Designing an antibody Fv against a YolD-like protein

The target is a YolD-like protein from Bacillales, and the sequence used may be just one domain of it. Its site combines a small turn between two strands with neighbouring acidic and hydrophobic patches.

Target sequence: MRQLNLFELEFEQHQPKFQLMDTVKVILIDEQLDSETYHYRKFYEAHIINKAGEITNIHISPAGVTYEVDIYGAKYYLLEEELI

Starting Fv: VH: EVQLLESGGGLVQPGGSLRLSCAASGFTVSSRAMSWVRQAPGKGLEWVSSIQSRSGATYYADSVKGRFTISRDNSKNTLYLQMNSLRAEDTAVYYCARFDPFYFPGPYYMDVWGQGTTVTVSS VL: QAVLTQPASLSASPGASASLTCTLRSGISVGGYGIYWYQQKPGSPPQYLLRYFSDSIKQQGSGVPSRFSGSKDASANAGILLISGLQSEDEADYYCMIDTDTHFVFGGGTKLTVL

Structure prediction before any mutation:
């Protein structure tokens, strides 16, 4: 029997945090955790920060989950860490 | 500047083990999903494994599942691939790759690749 | 049966166009997948070129010339990489890729020769 190491124990198969039609709020991700995403939203899409929207599509891949969010009639593509 | 540098390749006998490292610079390794992709001599690309950024969920190609383990050490900003029960068909150049998360509809793509490290499994 | 099938090689003349196909296995429809394309030159790691889902859902990699474009041929169940105005530096191996919820899958690759 192969013993799991501590790094393997940190990770589980990921389930989406949100469902279709959920209302979510966009937050600005912590710059220290993800500087590239922080600067992209702040520079190009600052107007959606702190806005609410509805989940209209969910894409699941081995790289992660991406949400399509309708915010006042426009579609945005956000990480789970960018939504509450 | 974002860079990835693989190391730890070498010659190993069938049934042996080897751990590959991928040192990341210019970004925090846990801020992006990461993958290992291999290429056997004269052959095409084969996705091996991915680890998701924040959740840390892991995914494996069927050919390596149960034998290989992807992990990362955030204090060293390094991605690992632990390879056990190695077989001749595991002989390849192993690349690590970073995913760019999305700014458009659709999933992630591998935007930054390392130069590769060579694993040879031979008796 | 391979999930993605690419011809092993293709030749085309400088200045011409090359059309590289990536055919999905029977039972999997190209219409449901984004098709990702990578270029690899000898001795180098792959480089991302572009992805194509539809004309409204596509993305060009950073620094990738506009003469590279993606499309689909639904009747052939295939993704297409079009390279127009072929230049000698376009001689390379080209790989398609798709994703599912649990796997990334590459095609076998096409060696493009520019003669």
């Amino acid at each position: 029997m192969r013993q799991l190491n501590l790094f393997e124990l940190e990770f589980e198969q990921h389930q989406p945090k949100f469902q279709l039609m959920d209302t979510v709020k966009v937050i600005l991700i912590d710059e220290q955790l993800d500087s590239e995403t922080y600067h992209y939203r702040k520079f190009y899409e600052a107007h959606i920060i702190n806005k609410a929207g509805e989940i209209t599509n969910i894409h699941i891949s081995p790289a992660g989950v991406t949400y399509e969010v309708d915010i006042y009639g426009a579609k945005y593509y956000l990480l789970e860490e960018e939504l509450i | 500047e974002v860079q990835l540098l693989e190391s730890g390749g070498g010659l190993v006998q069938p049934g042996g083990s080897l751990r590959l490292s991928c040192a990341a610079s210019g970004f925090t390794v846990s801020s992006r999903a990461m993958s290992w992709v291999r290429q056997a001599p004269g052959k095409g690309l084969e996705w091996v494994s991915s680890i998701q950024s924040r959740s840390g969920a892991t995914y494996y190609a069927d050919s390596v599942k149960g034998r290989f383990t992807i992990s990362r050490d955030n204090s060293k900003n390094t991605l690992y691939l632990q390879m056990n029960s190695l077989r001749a068909e595991d002989t390849a150049v192993y690349y690590c790759a970073r995913f760019d998360p999305f700014y458009f509809p659709g999933p992630y793509y591998m935007d930054v690749w390392g130069q590769g490290t060579t694993v040879t499994v031979s008796s | 049966q391979a999930v993605l099938t690419q011809p092993a090689s293709l030749s085309a003349s400088p200045g011409a166009s090359a059309s590289l196909t990536c055919t999905l296995r029977s039972g999997i429809s190209v219409g449901g997948y984004g098709i990702y394309w990578y270029q690899q030159k000898p001795g180098s790691p792959p480089q991302y070129l572009l992805r194509y889902f539809s004309d409204s859902i596509k993305q060009q990699g950073s620094g990738v010339p506009s003469r590279f474009s993606g499309s689909k041929d639904a009747s052939a169940n295939a993704g297409i990489l079009l390279i127009s105005g072929l230049q000698s530096e376009d001689e390379a191996d080209y790989y398609c890729m798709i994703d599912t919820d649990t796997h990334f899958v590459f095609g076998g690759g096409t060696k493009l020769t520019v003669l």

HC and LC mark the binder's heavy and light chains, each numbered sequentially. All structures and effects on binding here come from prediction, so they are presumably sensible guesses, but none has been measured.

In the starting model, binder residues surround the target's turn, S61 to G64, while HC arginines pair with target D34, E36 and E81. Each candidate is made from the best design so far, the incumbent, and compared with it. Substitutions come in pairs, so an outcome belongs to the pair.

What happens with HC Y108F and LC F104H? They are predicted to destabilize the complex greatly. In the incumbent, HC Y108 lies against target A63 and G64, and LC F104 against P62 and A63. Removing a hydroxyl from one ring and making the other more polar may upset the fit around the turn, but the candidate cannot be placed reliably, so its contacts are unknown.

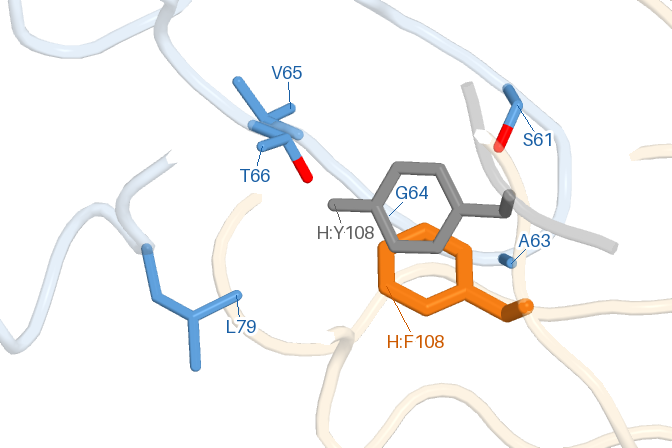
HC Y108F beside target A63, G64 and T66, with the old side chain gray, the new one orange and target residues blue. Throughout, dashed lines are the polar contacts of just the one model drawn; the text goes by what most predictions agree on, which may be fewer bonds.

How do HC S53I and LC D99L fare? Strong destabilization is predicted, with no dependable binding arrangement. HC S53 only grazes target E81, whereas LC D99 hydrogen-bonds to target H59 and touches S61. A leucine side chain cannot make that bond, which may contribute.

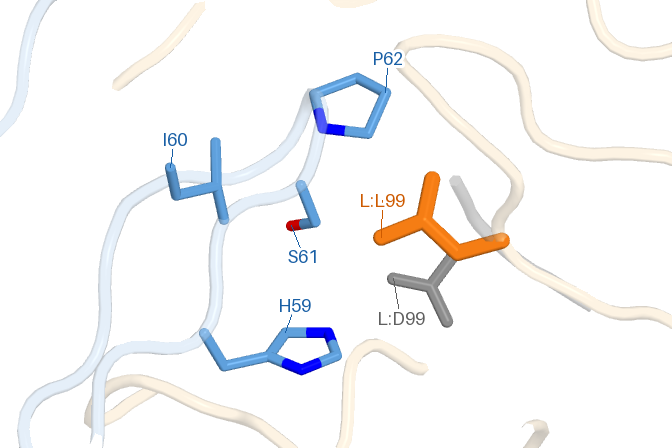
LC D99L, overlaid on the incumbent's pose, near target H59 to P62.

What about HC G56V with LC H103V? This pair is predicted to destabilize the complex severely, leaving its geometry uncertain. HC G56 has no lasting target contact and LC H103 merely brushes target P62, so the old contacts do not explain the result.

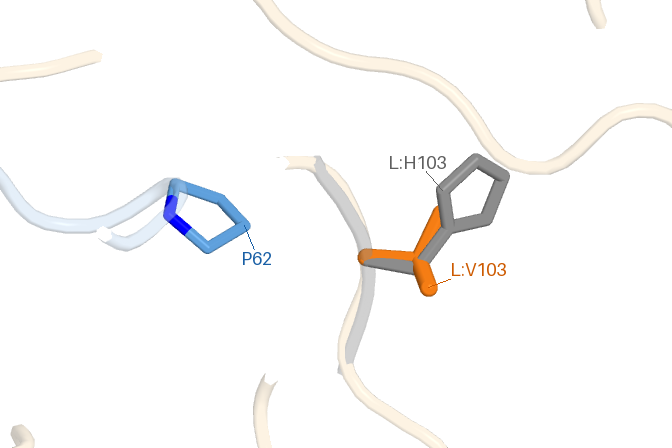
LC H103V, overlaid on the incumbent's pose, beside target P62.

What do HC I51W and HC R54W do? The prediction is a much less stable complex with no clear pose. HC I51 makes no steady contact, but HC R54 rests against target L33 and forms a salt bridge with E81. The tryptophans remove that charge pairing and add bulk that CDR-H2 may struggle to accommodate.

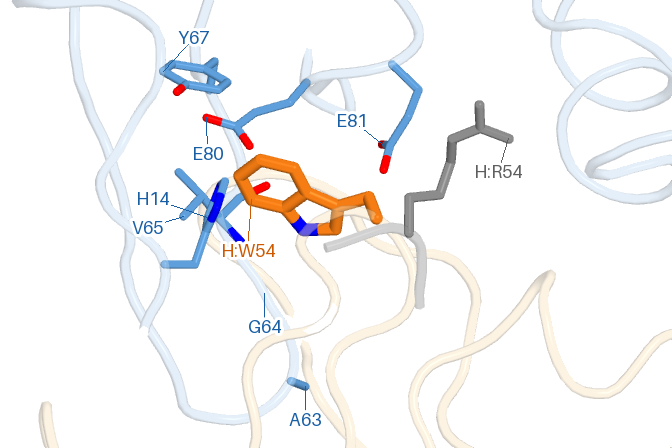
HC R54W, overlaid on the incumbent's pose, with target residues including H14, V65 and E81.

How does HC Y108F combine with LC D99L? Together they are predicted to destabilize the complex greatly, and the new contacts are unresolved. The HC ring over target A63 and G64 loses its hydroxyl, and target H59 loses its LC hydrogen-bond partner. Both substitutions have fared badly in other pairs, which casts suspicion on each without isolating either.

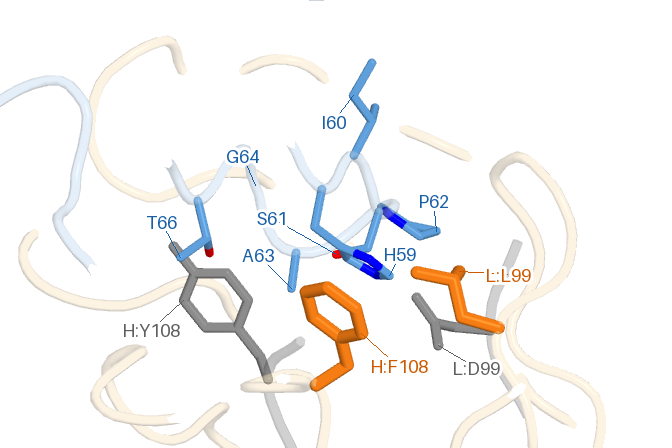
HC Y108F and LC D99L, overlaid on the incumbent's pose, along target H59 to G64 and T66.

What follows from HC F99R with HC Y108F? A large loss of stability is predicted, again without a trustworthy pose. HC F99 originally covers target A63, whose methyl group offers nothing to offset an arginine's charge. That mismatch is plausible, although HC Y108F could also be responsible.

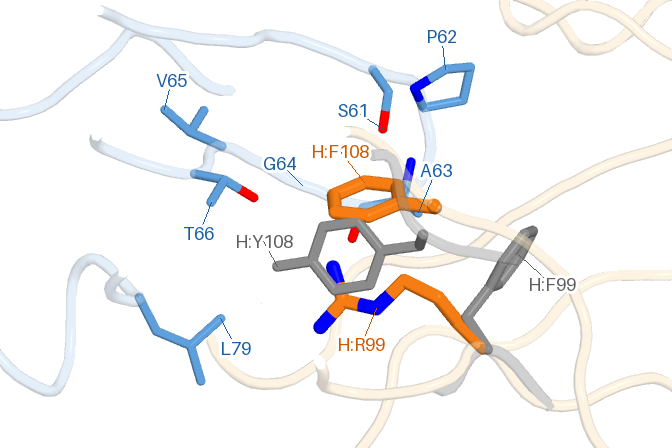
HC Y108F and HC F99R, overlaid on the incumbent's pose, around target S61 to T66.

How does the complex respond to HC Q52L and HC R54Y? It is predicted to be strongly destabilized, with no settled orientation. HC Q52 hydrogen-bonds to the backbone of target S61 and P62, and HC R54 pairs with target E81. Leucine cannot supply those bonds and tyrosine has no positive charge, so CDR-H2 probably loses its polar anchors.

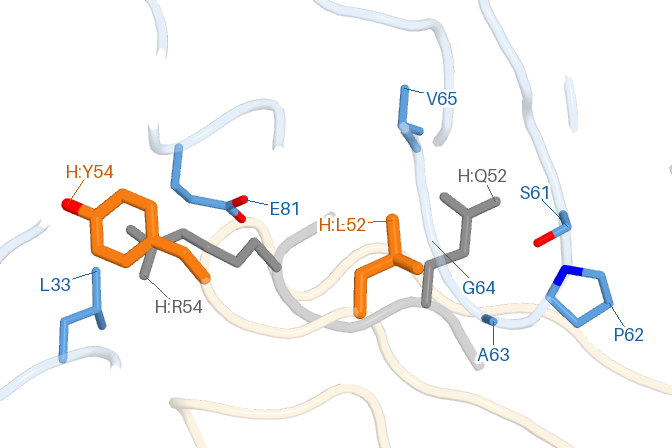
HC Q52L and HC R54Y with target L33, S61 to V65 and E81.

What comes of HC R32Q and HC R98P? They are predicted to destabilize the complex sharply, and no reliable placement emerges. Both arginines form salt bridges with target E36, and HC R32 also reaches D34. Losing these charges likely reduces attraction to the acidic patch, while proline may distort the base of CDR-H3.

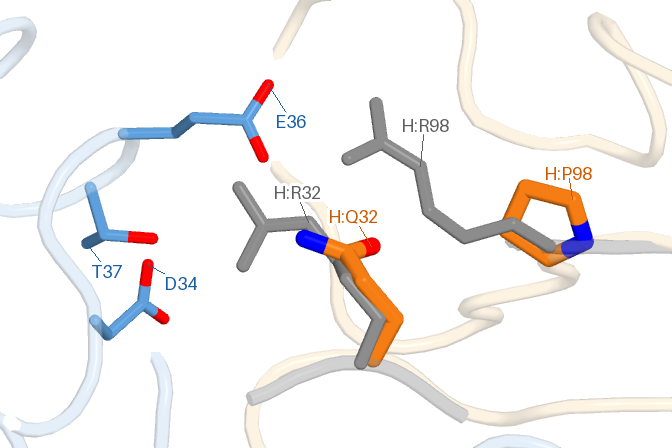
HC R32Q and HC R98P, overlaid on the incumbent's pose, near target D34, E36 and T37.

And HC Q52L with HC T58L? The computed complex is far less stable and its pose uncertain, so the starting design remains the incumbent. HC T58 only skims target E12. The loss of the bonds from HC Q52 to the turn's backbone is the more obvious suspect, though it is not tested alone.

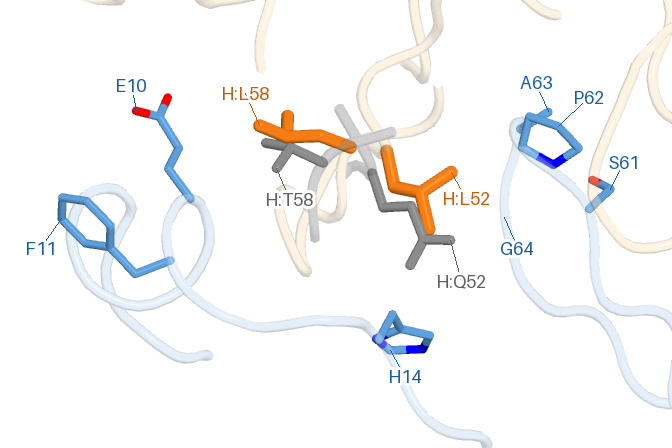
HC Q52L and HC T58L with target F11, H14 and S61 to G64.

What is the effect of HC A57N and HC F99H? They are predicted to stabilize the complex, and this candidate becomes the incumbent. HC A57 lightly touches target E12 and H14, whereas the asparagine has no persistent contact. HC H99 keeps the phenylalanine's contact with target A63, and HC Y59 gains one with H14. Unlike arginine, histidine preserves a compact, usually neutral ring beside the turn, which may explain why it is tolerated. The contacts do not show which substitution brings the gain.

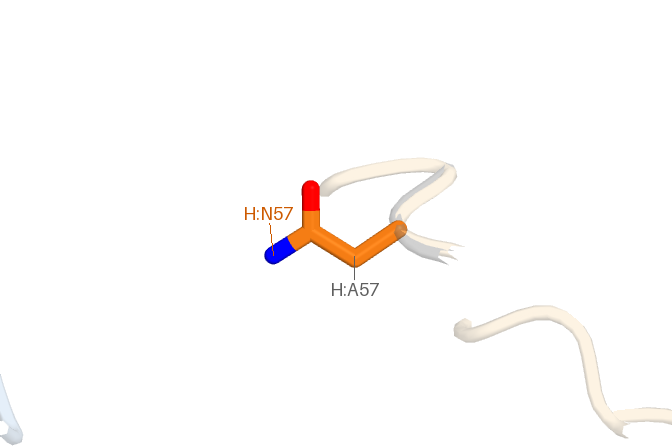
HC A57N, with the old binder overlaid on the new pose and no target residue near enough to draw.

Where do HC R54Y and LC Y33I lead? They are predicted to destabilize the complex and are dropped. In the new incumbent, HC R54 forms salt bridges with target D34 and E81 and lies along L33 and L79. Tyrosine hydrogen-bonds to D34 and touches I29, L33 and E81, but gives up the charge pairing. LC Y33I loses contact with target L6. These losses apparently outweigh gains elsewhere, including a salt bridge from HC R98 to target E36.

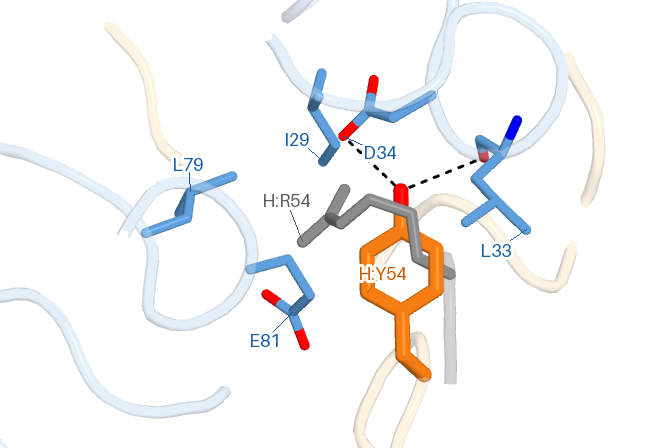
HC R54Y among target I29, L33, D34, L79 and E81.

What changes with LC Y33M and LC T100K? Predicted stability falls, and the incumbent stays. LC Y33 touches target L6, and LC T100 touches L6 and F7, but neither replacement holds a steady contact. The pose shifts, and HC Q52 loses its hydrogen bond to the backbone of target P62. The hydrophobic contacts near the target's N-terminus may therefore help orient this design.

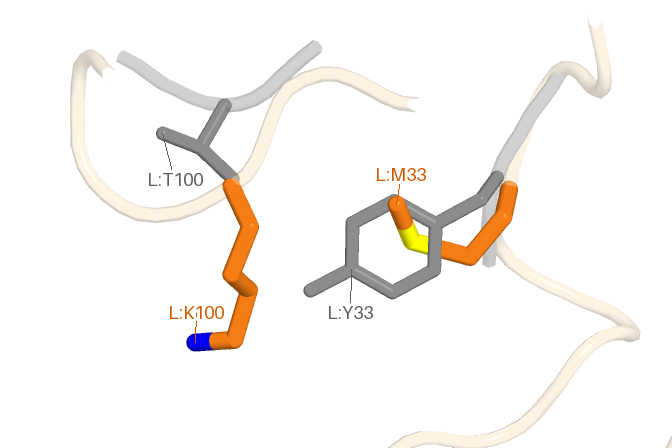
LC T100K and LC Y33M, with the old binder overlaid on the new pose and no target residue within drawing range.

How do HC G106P and LC D101P turn out? The pair is predicted to stabilize the complex, and both are carried forward. HC position 106 has no steady target contact before or after. LC P101 stays against target I60 but gives up the aspartate's salt bridge with R2 and contact with N5. Meanwhile HC F102 gains contacts with target Y77 and L78, and HC Y103 gains a hydrogen bond to the backbone of target E36. Proline restricts backbone motion, so one or both substitutions may hold the CDR3 loops in a better-fitting shape.

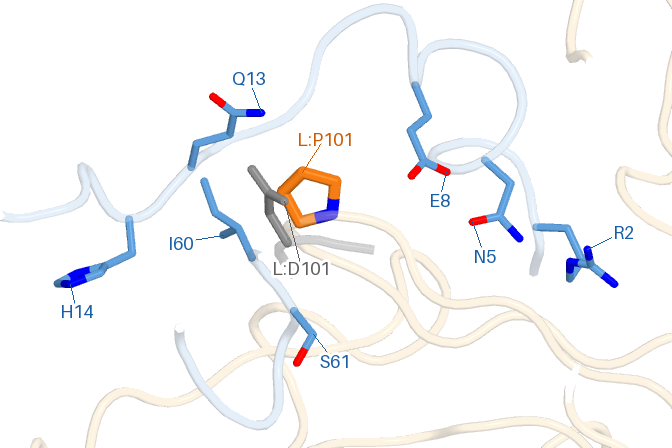
LC D101P with target residues including R2, N5 and I60.

What results from LC F53K and LC F104Y? They are predicted to destabilize the complex greatly. LC position 53 makes no lasting contact in either form. LC Y104 keeps target P62 and adds a hydrogen bond to S61, but loses A63, while HC F102 parts from target Y77 and L78. The new bond seems a poor trade for close nonpolar packing, though an indirect effect of the lysine is possible.

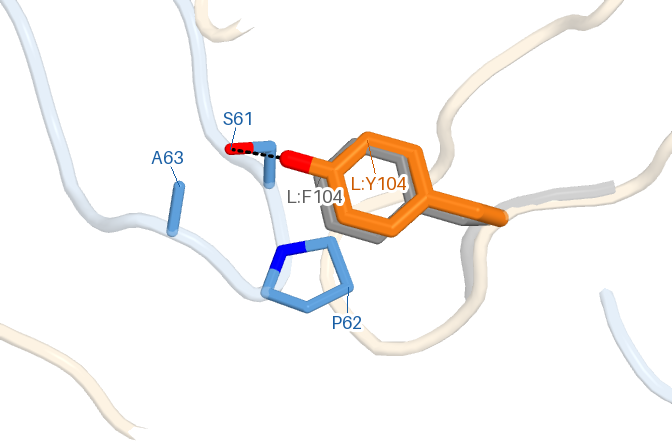
LC F104Y beside target S61, P62 and A63.

What if LC F104Y comes with HC Q52T? A large destabilization is predicted here too. Threonine still touches target A63 and G64 but, probably because it is shorter, lacks glutamine's bonds to the backbone of S61 and P62. LC Y104 again loses target A63, this time without bonding to S61, and HC Y103 loses its hydrogen bond to target T37.

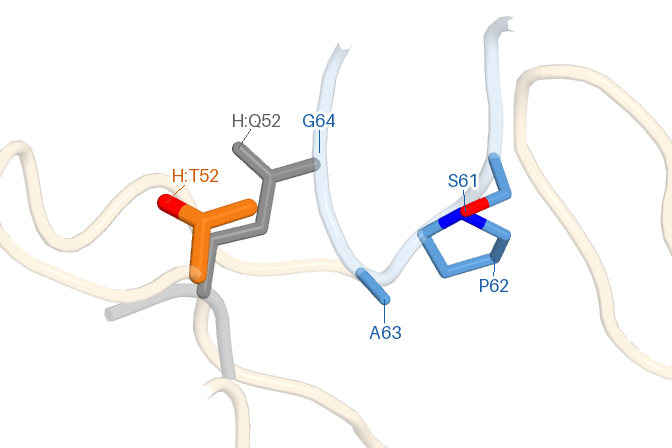
HC Q52T beside target S61 to G64.

How does a candidate with HC S31D and LC F104L compare? Its substitutions are predicted to destabilize the complex. HC S31 has only a glancing contact with target D34. The aspartate bonds to the backbone of target E36 but brings negative charge close to D34 and E36, where repulsion is likely. LC L104 keeps target P62 and loses A63, as tyrosine does, and HC Y103 loses its hydrogen bonds to target E36 and T37.

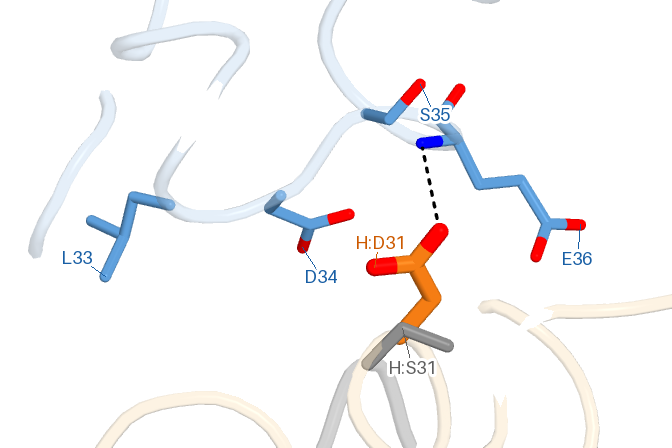
HC S31D near target L33, D34, S35 and E36.

What does pairing HC Q52T with LC D99E do? It is predicted to destabilize the complex strongly, so the incumbent stands. HC T52 again misses the turn's backbone. LC E99 keeps the hydrogen bond to target H59 but leans on H59 instead of S61. HC W47 also loses target P62, and HC Y103 loses T37, suggesting that side-chain length around the turn matters to the wider interface.

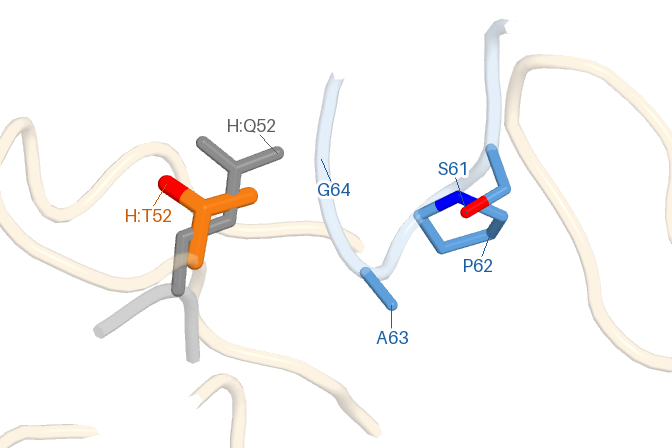
HC Q52T with target S61, P62, A63 and G64.

Which design is best overall? It is the one carrying HC A57N, HC F99H, HC G106P and LC D101P. Its complex is predicted to be far more stable than the starting one, with moderate confidence in the modelled interface.

Final Fv: VH: EVQLLESGGGLVQPGGSLRLSCAASGFTVSSRAMSWVRQAPGKGLEWVSSIQSRSGNTYYADSVKGRFTISRDNSKNTLYLQMNSLRAEDTAVYYCARHDPFYFPPPYYMDVWGQGTTVTVSS VL: QAVLTQPASLSASPGASASLTCTLRSGISVGGYGIYWYQQKPGSPPQYLLRYFSDSIKQQGSGVPSRFSGSKDASANAGILLISGLQSEDEADYYCMIDTPTHFVFGGGTKLTVL

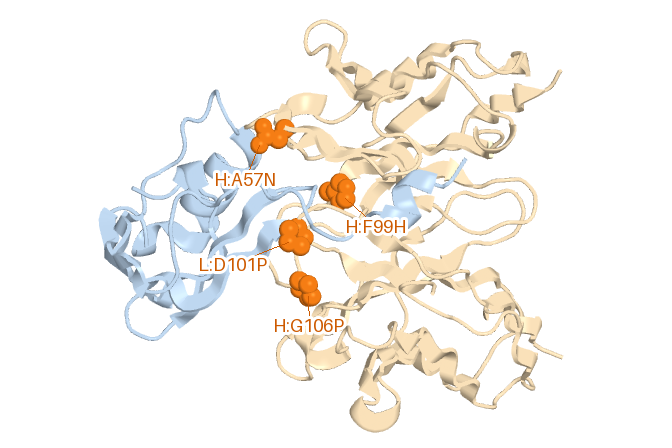
The whole final complex, with the target pale blue, the binder pale orange and the side chains changed from the start as orange spheres.

What, then, does this target want from a binder? The predictions favor a close enclosure of its S61 to G64 turn. HC W47, S50 and Y59 meet target P62, while HC A33, H99 and Y108 meet A63. Phenylalanine at LC 104 spans both, which neither tyrosine nor leucine does. Polar groups need suitable reach: glutamine at HC 52 for the turn's backbone, aspartate at LC 99 for target H59, and tyrosine at HC 108, which hydrogen-bonds to target T66 in the final model.

Beyond the turn, the predictions favor arginines at HC 32 and 54, facing target E36 and the D34 and E81 pair respectively. They also favor aromatic side chains in CDR-H3, with HC F102 against target Y77, L78 and L79, and HC Y103 against Y40 and R41 while bonding to E36 and T37. Prolines at HC 106 and LC 101 may support this arrangement.

Although no substitution is tested alone, the predictions argue against removing those positive charges, adding an acid beside the acidic patch, or placing arginine over target A63. They also disfavor resizing the polar anchors or replacing them with hydrophobic side chains. The favored changes preserve the contacts with the turn while adjusting the loops around it.